# Fitting a nanobody to a Streptomyces B3/B4 domain protein

How can a binder cover greasy side chains while accommodating the polar backbone and charged arginines that lie among them? That is the problem posed by this site on a B3/B4 tRNA-binding domain-containing protein from Streptomyces.

Target sequence: MTQPGVGPSVPTLLGRQPRPPAHTGFDRLAVVVAAPDMKRLELAVDDRRGKLAEAAEYARENAKCYSDWFTRNGHASPLAGQLRAVADGRPLRGPAPVRALLHCELSHGVLMGVQDFDAVRGPVRVEYAAAGDEFAGFRSTVTCGAGEPVLRDDAGIFASVFQGPDARTGITRDTERLLFLVFDAPGLSPERFEAAVHDVSALLDEAGGAPRAERVDLA

Starting binder, a 120-residue nanobody: QVQLQESGGGLVQAGGSLRLSCAASGSTDRIDATGWYRQAPGKEREQVAGITRGGSTNYADSVKGRFTISRDNDTVYLQMNSLKPEDTAVYYCAAFFIYGDNPWALFPYWGQGTQVTVSS

Predicted complex (target, then binder):
């Protein structure tokens, strides 16, 4: 597998994106690419374990933007259920990159993803599906609705914002470089979106990851 | 953590059968889906078949009617009948976890692979 270009002249995000549909679209995508030490990442996440209780009301406020957006498009946002589980005392589970993802998104109520940067082929594009567009999900073919926001690379659609990513780009035990995705829902303030992106970067930097962030305005 | 061990690969004549096994060990109680994937030299890894925790199955078009995925406890099987030279590949088992009921919090665990070679 050929690594995507990572030099200073090759961006992770395309600079121009199609105009988003009013019904399905969203305002901004950020990515953060980093190569953290996974043991340091684990410790950095564990050191923040008290923040989720402190952030609970703030995160619930922000998560409503995602619930509204997903619901009007026939989907359920995962954030509300996750925030309830954390409020009930359920610990974050999973390998360090998954726990880092969950910590950051639940601290802010902002939808995020984490993929294997080296599995993504070329720059990431936000596109809007035609009804019936498909991609290979991790357990079955995912079928997209009209206007559904998707992420595409040079190999094809690798994720639906509403339905999650494919298996091809998923992180594994061998993943060295992480690609965090941060999705800005309609109605979320720019300041709250940026706070989430900064927190992802700070966590990854503490883990020695040398994070690099990019943003694209979609609206 | 989950460890996956594939077995059952080998050399077989066209028209023959093989049964692959994927034995999972470790923290297996929360696997959300298990799948078989294959990769021929110079080709992309592709899904062959999948089975969810609830028992729903799916197959690639190229293997429908010939391959059957099944599960018994922590072992997932792929019965491969009517094998063709085009089925020659390394076959990988993958177990998928979804954390927090969030599809974006996905982690696949992959096996090391088992070679299947179908001769003419």
């Amino acid at each position: 597998m050929t690594q995507p270009g990572v030099g200073p002249s090759v961006p992770t995000l395309l600079g121009r994106q199609p105009r988003p549909p009013a019904h399905t679209g969203f305002d901004r995508l950020a990515v953060v690419v980093a190569a953290p030490d996974m043991k340091r990442l684990e410790l950095a996440v564990d050191d923040r374990r008290g923040k989720l209780a402190e952030a609970a009301e703030y995160a619930r406020e922000n998560a409503k933007c995602y619930s509204d957006w997903f619901t009007r498009n026939g989907h359920a946002s995962p954030l509300a259920g996750q925030l309830r589980a954390v409020a009930d005392g359920r610990p974050l589970r999973g390998p360090a990159p998954v726990r880092a993802l969950l910590h950051c998104e639940l601290s802010h109520g902002v939808l995020m993803g984490v993929q294997d940067f080296d599995a993504v082929r070329g720059p990431v594009r936000v596109e809007y599906a035609a009804a019936g567009d498909e991609f290979a999900g991790f357990r079955s073919t995912v079928t997209c609705g009209a206007g559904e926001p998707v992420l595409r690379d040079d190999a094809g659609i690798f994720a639906s914002v509403f339905q999650g990513p494919d298996a091809r780009t998923g992180i594994t035990r061998d993943t060295e470089r992480l690609l965090f995705l941060v999705f800005d829902a309609p109605g979320l303030s720019p300041e709250r979106f940026e706070a989430a992106v900064h927190d992802v970067s700070a966590l990854l930097d503490e883990a020695g990851g040398a994070p690099r962030a990019e943003r694209v305005d979609l609206a | 953590q989950v460890q996956l061990q594939e077995s059952g690969g080998g050399l077989v004549q066209a028209g023959g059968s093989l049964r692959l096994s994927c034995a999972a060990s470790g923290s297996t109680d929360r696997i959300d889906a298990t799948g078989w994937y294959r990769q021929a030299p110079g080709k992309e890894r592709e899904q062959v078949a999948g089975i969810t925790r609830g028992g729903s199955t799916n197959y690639a078009d190229s293997v429908k009617g010939r391959f059957t995925i099944s599960r018994d406890n922590d072992t997932v099987y792929l019965q491969m009948n009517s094998l063709k030279p085009e089925d020659t590949a390394v076959y990988y088992c993958a177990a998928f976890f979804i954390y927090g009921d969030n599809p974006w919090a996905l982690f696949p665990y992959w096996g090391q692979g088992t070679q299947v070679t179908v001769s003419s």

All structures and binding changes here are computed predictions, unconfirmed by measurement. Numbering runs sequentially along each chain and follows no antibody scheme. Each variant makes swaps in the reference, the best binder so far.

## Variant 1

Ala33→Val + Trp104→Tyr alters a CDR1 contact with target Arg139 and a CDR3 ring in the target pocket lined by Gly113, Ala159, Pro165 and Phe183. The complex is predicted to bind far less tightly than the reference.

Val33 still meets target Arg139. Tyr104 loses target Leu111, Val161 and Leu181, and its hydrogen bond moves from the backbone of Val161 to that of Ser160. Neither swap can be blamed alone.

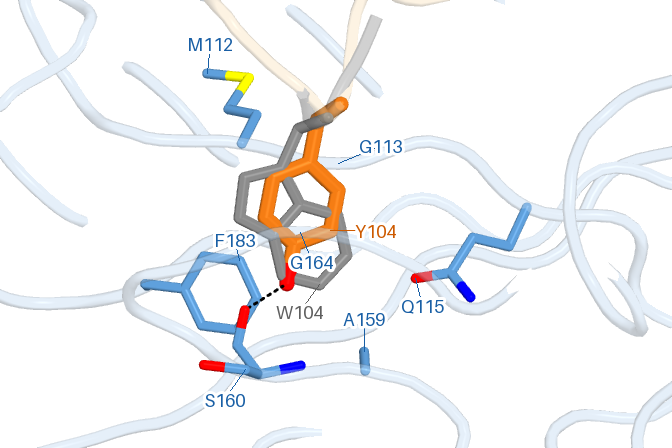
Trp104→Tyr, with the old side chain gray, the new one orange, and target residues including Ser160 and Phe183 blue. These views use one predicted model apiece and draw its polar contacts as dashes; the text follows the consensus of the predictions, so the two can differ.

## Variant 2

Trp104→Tyr + Phe107→Leu changes the pocket residue and a CDR3 ring lying against target Pro95, Val98, Ile171, Thr172 and Arg173. Predicted binding is greatly impaired. No reliable pose emerges, so contacts cannot explain why.

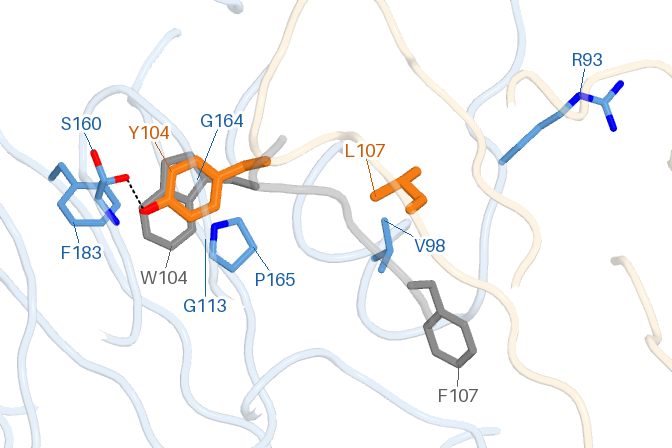
Trp104→Tyr + Phe107→Leu, with target Val98, Ser160 and Phe183.

## Variant 3

Ile98→Tyr + Gly100→Arg replaces CDR3 residues that respectively touch target Phe138 and graze Gln82. Set against the reference, this variant is a weaker binder in the model.

Tyr98 finds no lasting partner. Arg100 reaches target Gln82 and Ala85 but sits near Arg90, so charge repulsion and the lost Phe138 contact may both contribute.

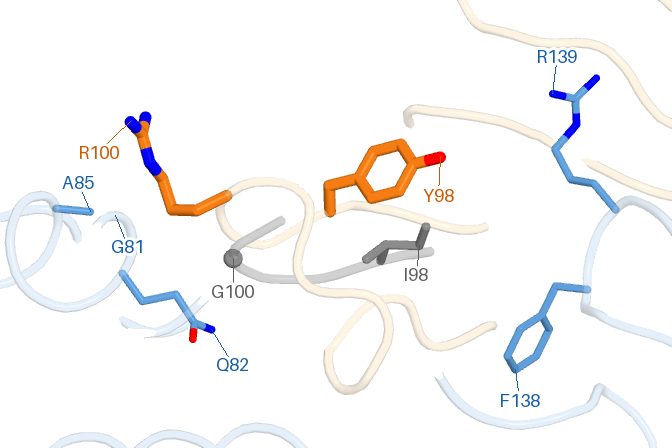
Ile98→Tyr + Gly100→Arg, with target Gln82, Ala85 and Phe138.

## Variant 4

Tyr99→Gly + Phe107→Arg removes CDR3 rings that both meet target Pro95 and Val98. Once the swaps are made, the binder is expected to grip far more loosely than the reference.

Gly99 makes no steady contact, and Arg107 lies against target Arg93 and Gly94. Lost nonpolar contact probably outweighs a new salt bridge between binder Asp32 and target Arg139.

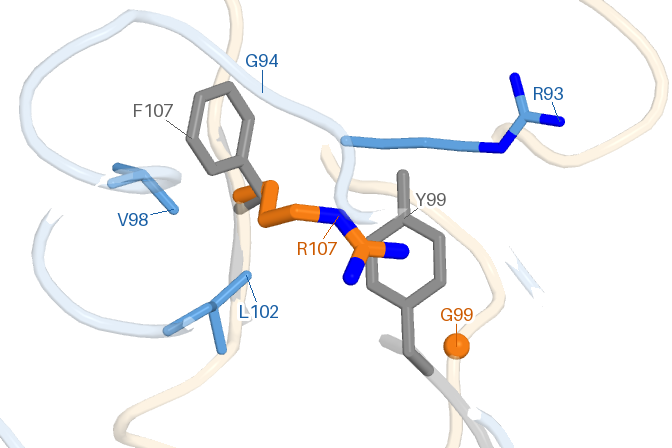
Tyr99→Gly + Phe107→Arg near target Arg93, Gly94 and Val98, with the old binder laid onto the new pose.

## Variant 5

Phe96→Tyr + Tyr99→Gly changes a CDR3 ring against target Phe138 and Ala167, and another along target Arg93, Gly94, Pro95 and Val98. With both in place, the model suggests worse binding.

Tyr96 keeps only target Phe138, while Gly99 merely brushes target Gln82. Uncovering the surface around target Pro95 is again a plausible cost.

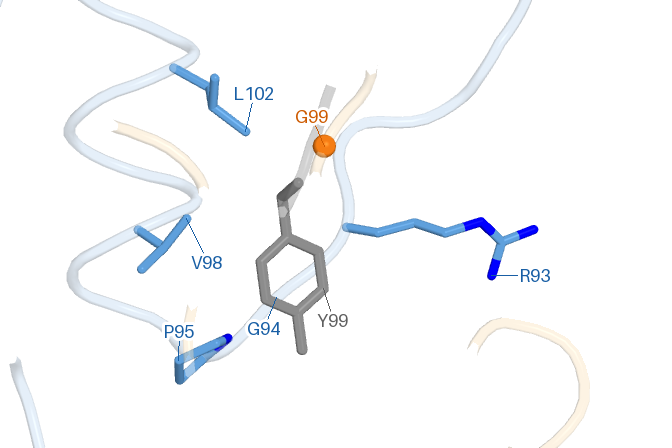
Tyr99→Gly, with target Arg93, Gly94, Pro95 and Val98.

## Variant 6

Phe96→Met + Asp101→Ile replaces the same ring beside target Phe138 and a CDR3 acid grazing target Pro78. The modelled complex binds less tightly than the reference.

Met96 meets target Phe138 and Arg139, and Ile101 meets target Pro78 and Gly81. Losses nearby may offset this: binder Asn102 loses its hydrogen bond to target Gln82, and binder Ala105 leaves target Leu102.

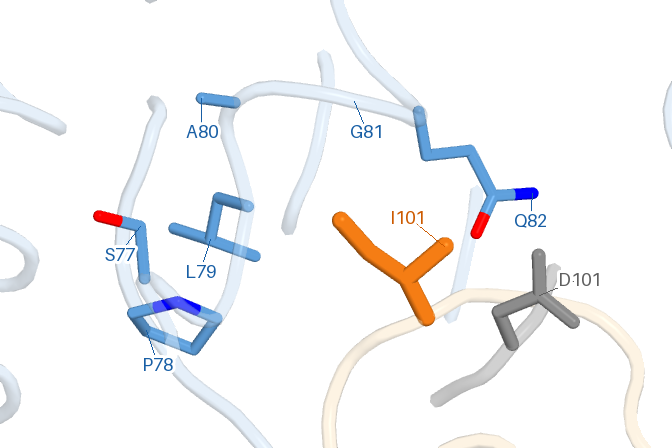
Asp101→Ile, with target Pro78, Gly81 and Gln82.

## Variant 7

Phe97→Ile + Gly100→Ser + Trp104→Tyr changes a CDR3 residue without steady target contact, the glycine grazing target Gln82, and the pocket residue. Predicted binding is improved, and this becomes the reference.

Ile97 stays off the target, Ser100 rests against target Gln82, and Tyr104 hydrogen-bonds to the target's Ser160 backbone. Binder Asn102 trades its bond with target Gln82 for one with the Met112 backbone. Since Tyr104 also appears in poorer variants, its value may depend on the surrounding loop.

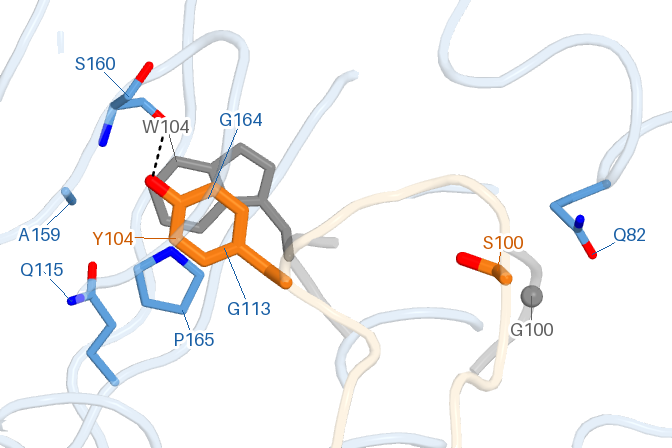
Gly100→Ser + Trp104→Tyr, with target Gln82, Gln115 and Ser160.

## Variant 8

Ile98→Leu + Pro108→Ala alters CDR3 residues that now graze target Arg139 and touch Phe138, respectively. Against the reference, the variant is a stronger predicted binder and is carried forward.

Leu98 reaches target Phe138, and Ala108 forms a backbone-to-backbone hydrogen bond with target Ile171. Alanine has the amide hydrogen that proline lacks, which may permit this bond, though either swap could supply the gain.

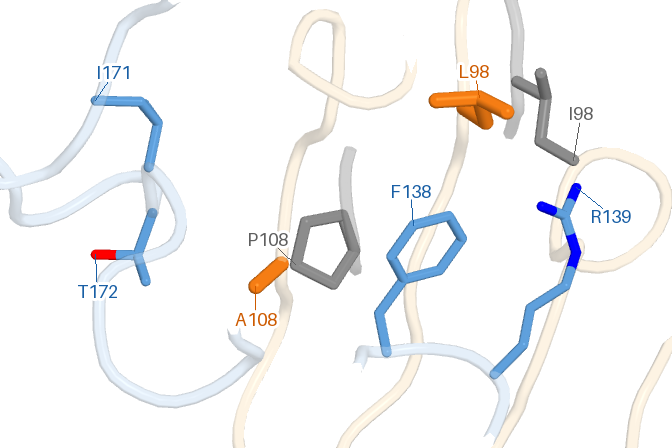
Ile98→Leu + Pro108→Ala, with target Phe138, Arg139 and Ile171.

## Variant 9

The swaps are Asn58→Leu + Ser100→Tyr + Tyr104→Met. Asn58, in CDR2, bonds to the target's Arg139 backbone, Ser100 touches target Gln82 and Leu102, and Tyr104 occupies the pocket. The resulting binder is expected to grip more loosely than the reference.

Tyr100 covers more surface and Met104 bonds through its backbone to target Val114. However, the side-chain hydrogen bonds to target Arg139 and Ser160 disappear, which may cost more.

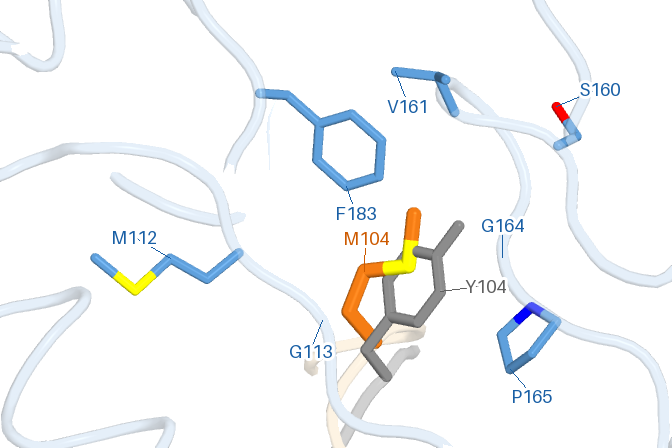
Tyr104→Met, with target Met112, Ser160 and Phe183.

## Variant 10

Leu98→Trp + Ala105→Ile + Leu106→Phe enlarges CDR3 leucines against target Phe138 and an alanine against target Leu102. The prediction points to worse binding.

Each larger side chain reaches additional target surface, but binder Ala33 and Asn58 lose their hold on target Arg139. The bulk may displace neighbouring contacts.

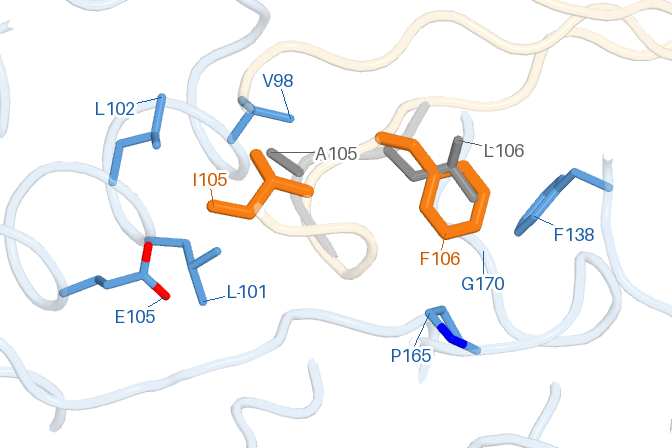
Ala105→Ile + Leu106→Phe, with target Leu102, Phe138 and Pro165.

## Variant 11

Tyr104→His + Leu106→Arg changes the pocket ring and a leucine against target Phe138. The complex is predicted to bind far less tightly than the reference.

His104 bonds to the target backbone at Ser160 and Val161 but loses Gln115, Ala159 and Pro165. Arg106 lies against target Phe138 and Pro165. A less filled pocket and a charge in nonpolar surroundings are both plausible penalties.

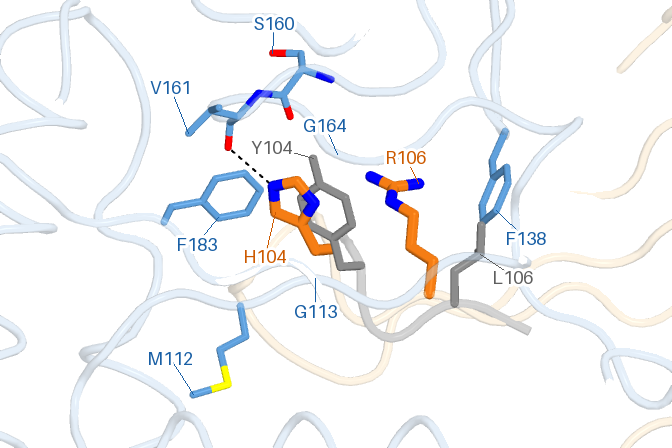
Tyr104→His + Leu106→Arg, with target Phe138, Ser160 and Val161.

## Variant 12

Arg30→Leu + Asp32→Glu replaces a CDR1 arginine near the like-charged target Arg93 and an acid without a steady partner. Predicted binding is roughly preserved, and the reference stays.

Leu30 rests against target Arg93, and Glu32 forms a salt bridge with target Arg139. These gains may be cancelled in the framework, where binder Glu44 leaves target Ala155 and binder Gln47 loses a hydrogen bond to target Thr141.

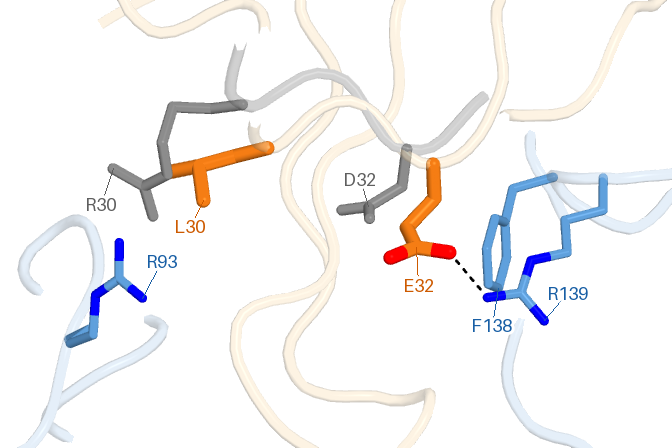
Arg30→Leu + Asp32→Glu, with target Arg93, Phe138 and Arg139.

## Variant 13

Asp32→Ser + Tyr104→Trp + Ala108→Pro changes the unpartnered acid, the pocket ring and the alanine bonded to target Ile171. Compared with the reference, this is a weaker predicted binder.

Ser32 only skims the target. Trp104 touches more of the pocket, including target Leu151, while Pro108 meets target Gly170 and Ile171 without the backbone bond. Losing that bond may matter more than the broader pocket contact.

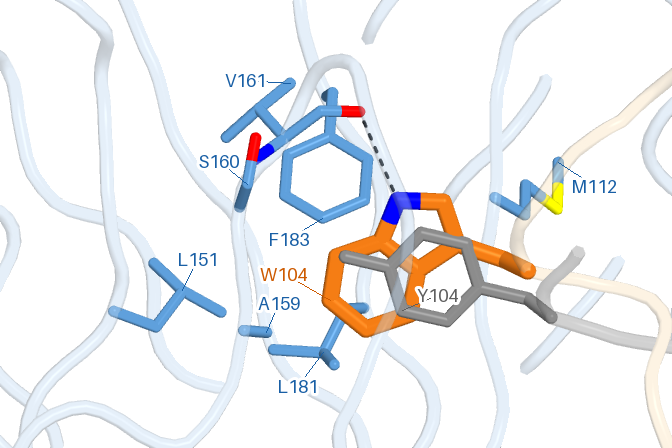
Tyr104→Trp, with target Leu151, Val161 and Phe183.

## Variant 14

Arg30→Tyr + Asp32→Glu + Tyr104→Leu revisits the arginine near target Arg93, the unpartnered acid and the pocket ring. The binder is expected to grip about as tightly as the reference, which is retained.

Tyr30 hydrogen-bonds to target Arg93, and Glu32 pairs with target Arg139. Leu104 loses the bond to target Ser160 but keeps Gly164, Pro165 and Phe183 and gains a backbone bond to Val114. The gains may balance the reduced pocket contact.

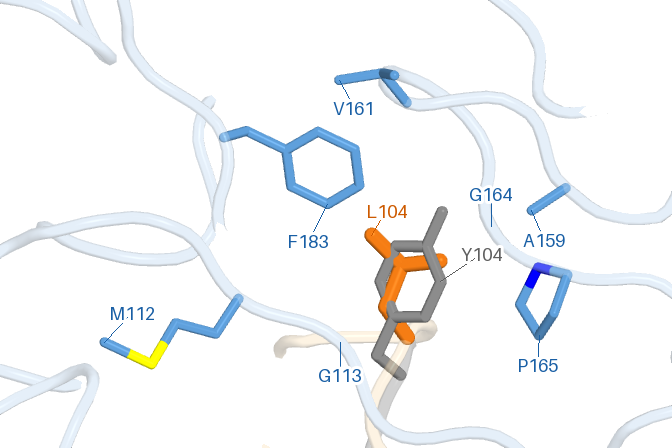
Tyr104→Leu, with target Gly164, Pro165 and Phe183.

## Variant 15

Ala33→Val + Phe107→Leu changes the alanine against target Arg139 and the ring against target Pro95, Ile171, Thr172 and Arg173. With both in place, the model suggests better binding, and this becomes the reference.

Both positions keep their partners. Binder Tyr37 regains a hydrogen bond to the target's Phe138 backbone, and binder Pro103 now touches that residue too, hinting at a subtle reseating.

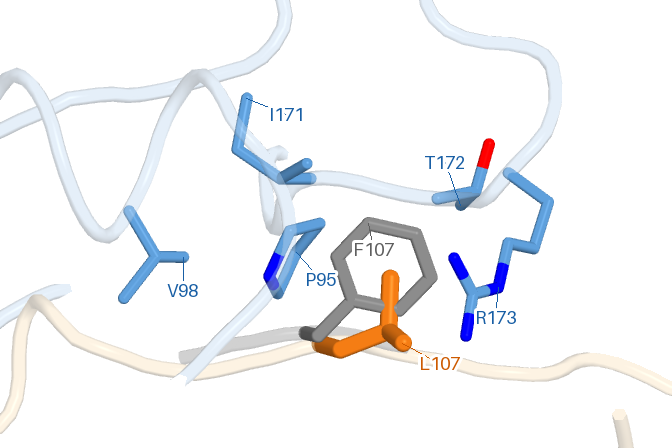
Phe107→Leu, with target Pro95, Ile171, Thr172 and Arg173.

## What this target wants

Variant 15 is the best design overall and is predicted to bind far better than the start. It carries Ala33→Val + Phe97→Ile + Ile98→Leu + Gly100→Ser + Trp104→Tyr + Phe107→Leu + Pro108→Ala.

Final sequence: QVQLQESGGGLVQAGGSLRLSCAASGSTDRIDVTGWYRQAPGKEREQVAGITRGGSTNYADSVKGRFTISRDNDTVYLQMNSLKPEDTAVYYCAAFILYSDNPYALLAYWGQGTQVTVSS

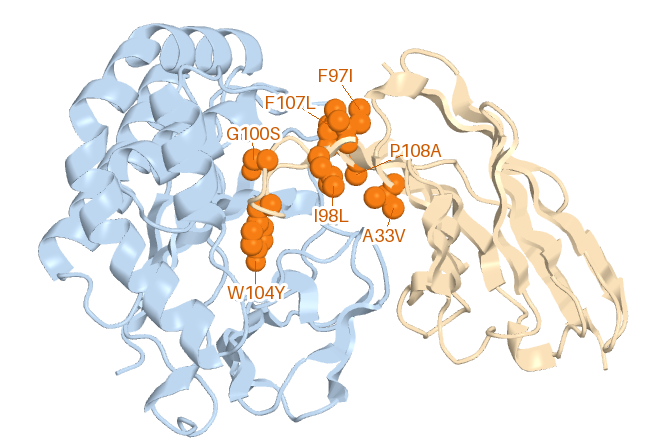
The final complex, with the target pale blue, the binder pale orange, and side chains that differ from the start as orange spheres.

The predictions favor a CDR3 that combines nonpolar contact with hydrogen bonds to the target's backbone. Binder Tyr104 does both in the pocket, although leucine there is tolerated alongside CDR1 swaps. Binder Phe96, Leu98 and Leu106 surround target Phe138, while binder Tyr99 and Leu107 cover the region around target Pro95. Small residues suit binder positions 100, 105 and 108, the last preferably with a free backbone amide. Binder Tyr37, Asn58 and Asn102 add polar anchors to the target's backbone.

The predictions disfavor designs with glycine at binder position 99, arginine at 100, 106 or 107, or added bulk at 98, 105 and 106 together. No swap is tested alone, so these preferences are inferences from combinations. Val33, Tyr104 and Leu107 fare very poorly in the pairings tried on the starting binder, yet all belong to the final design, so the predictions favor them together with the remodelled CDR3.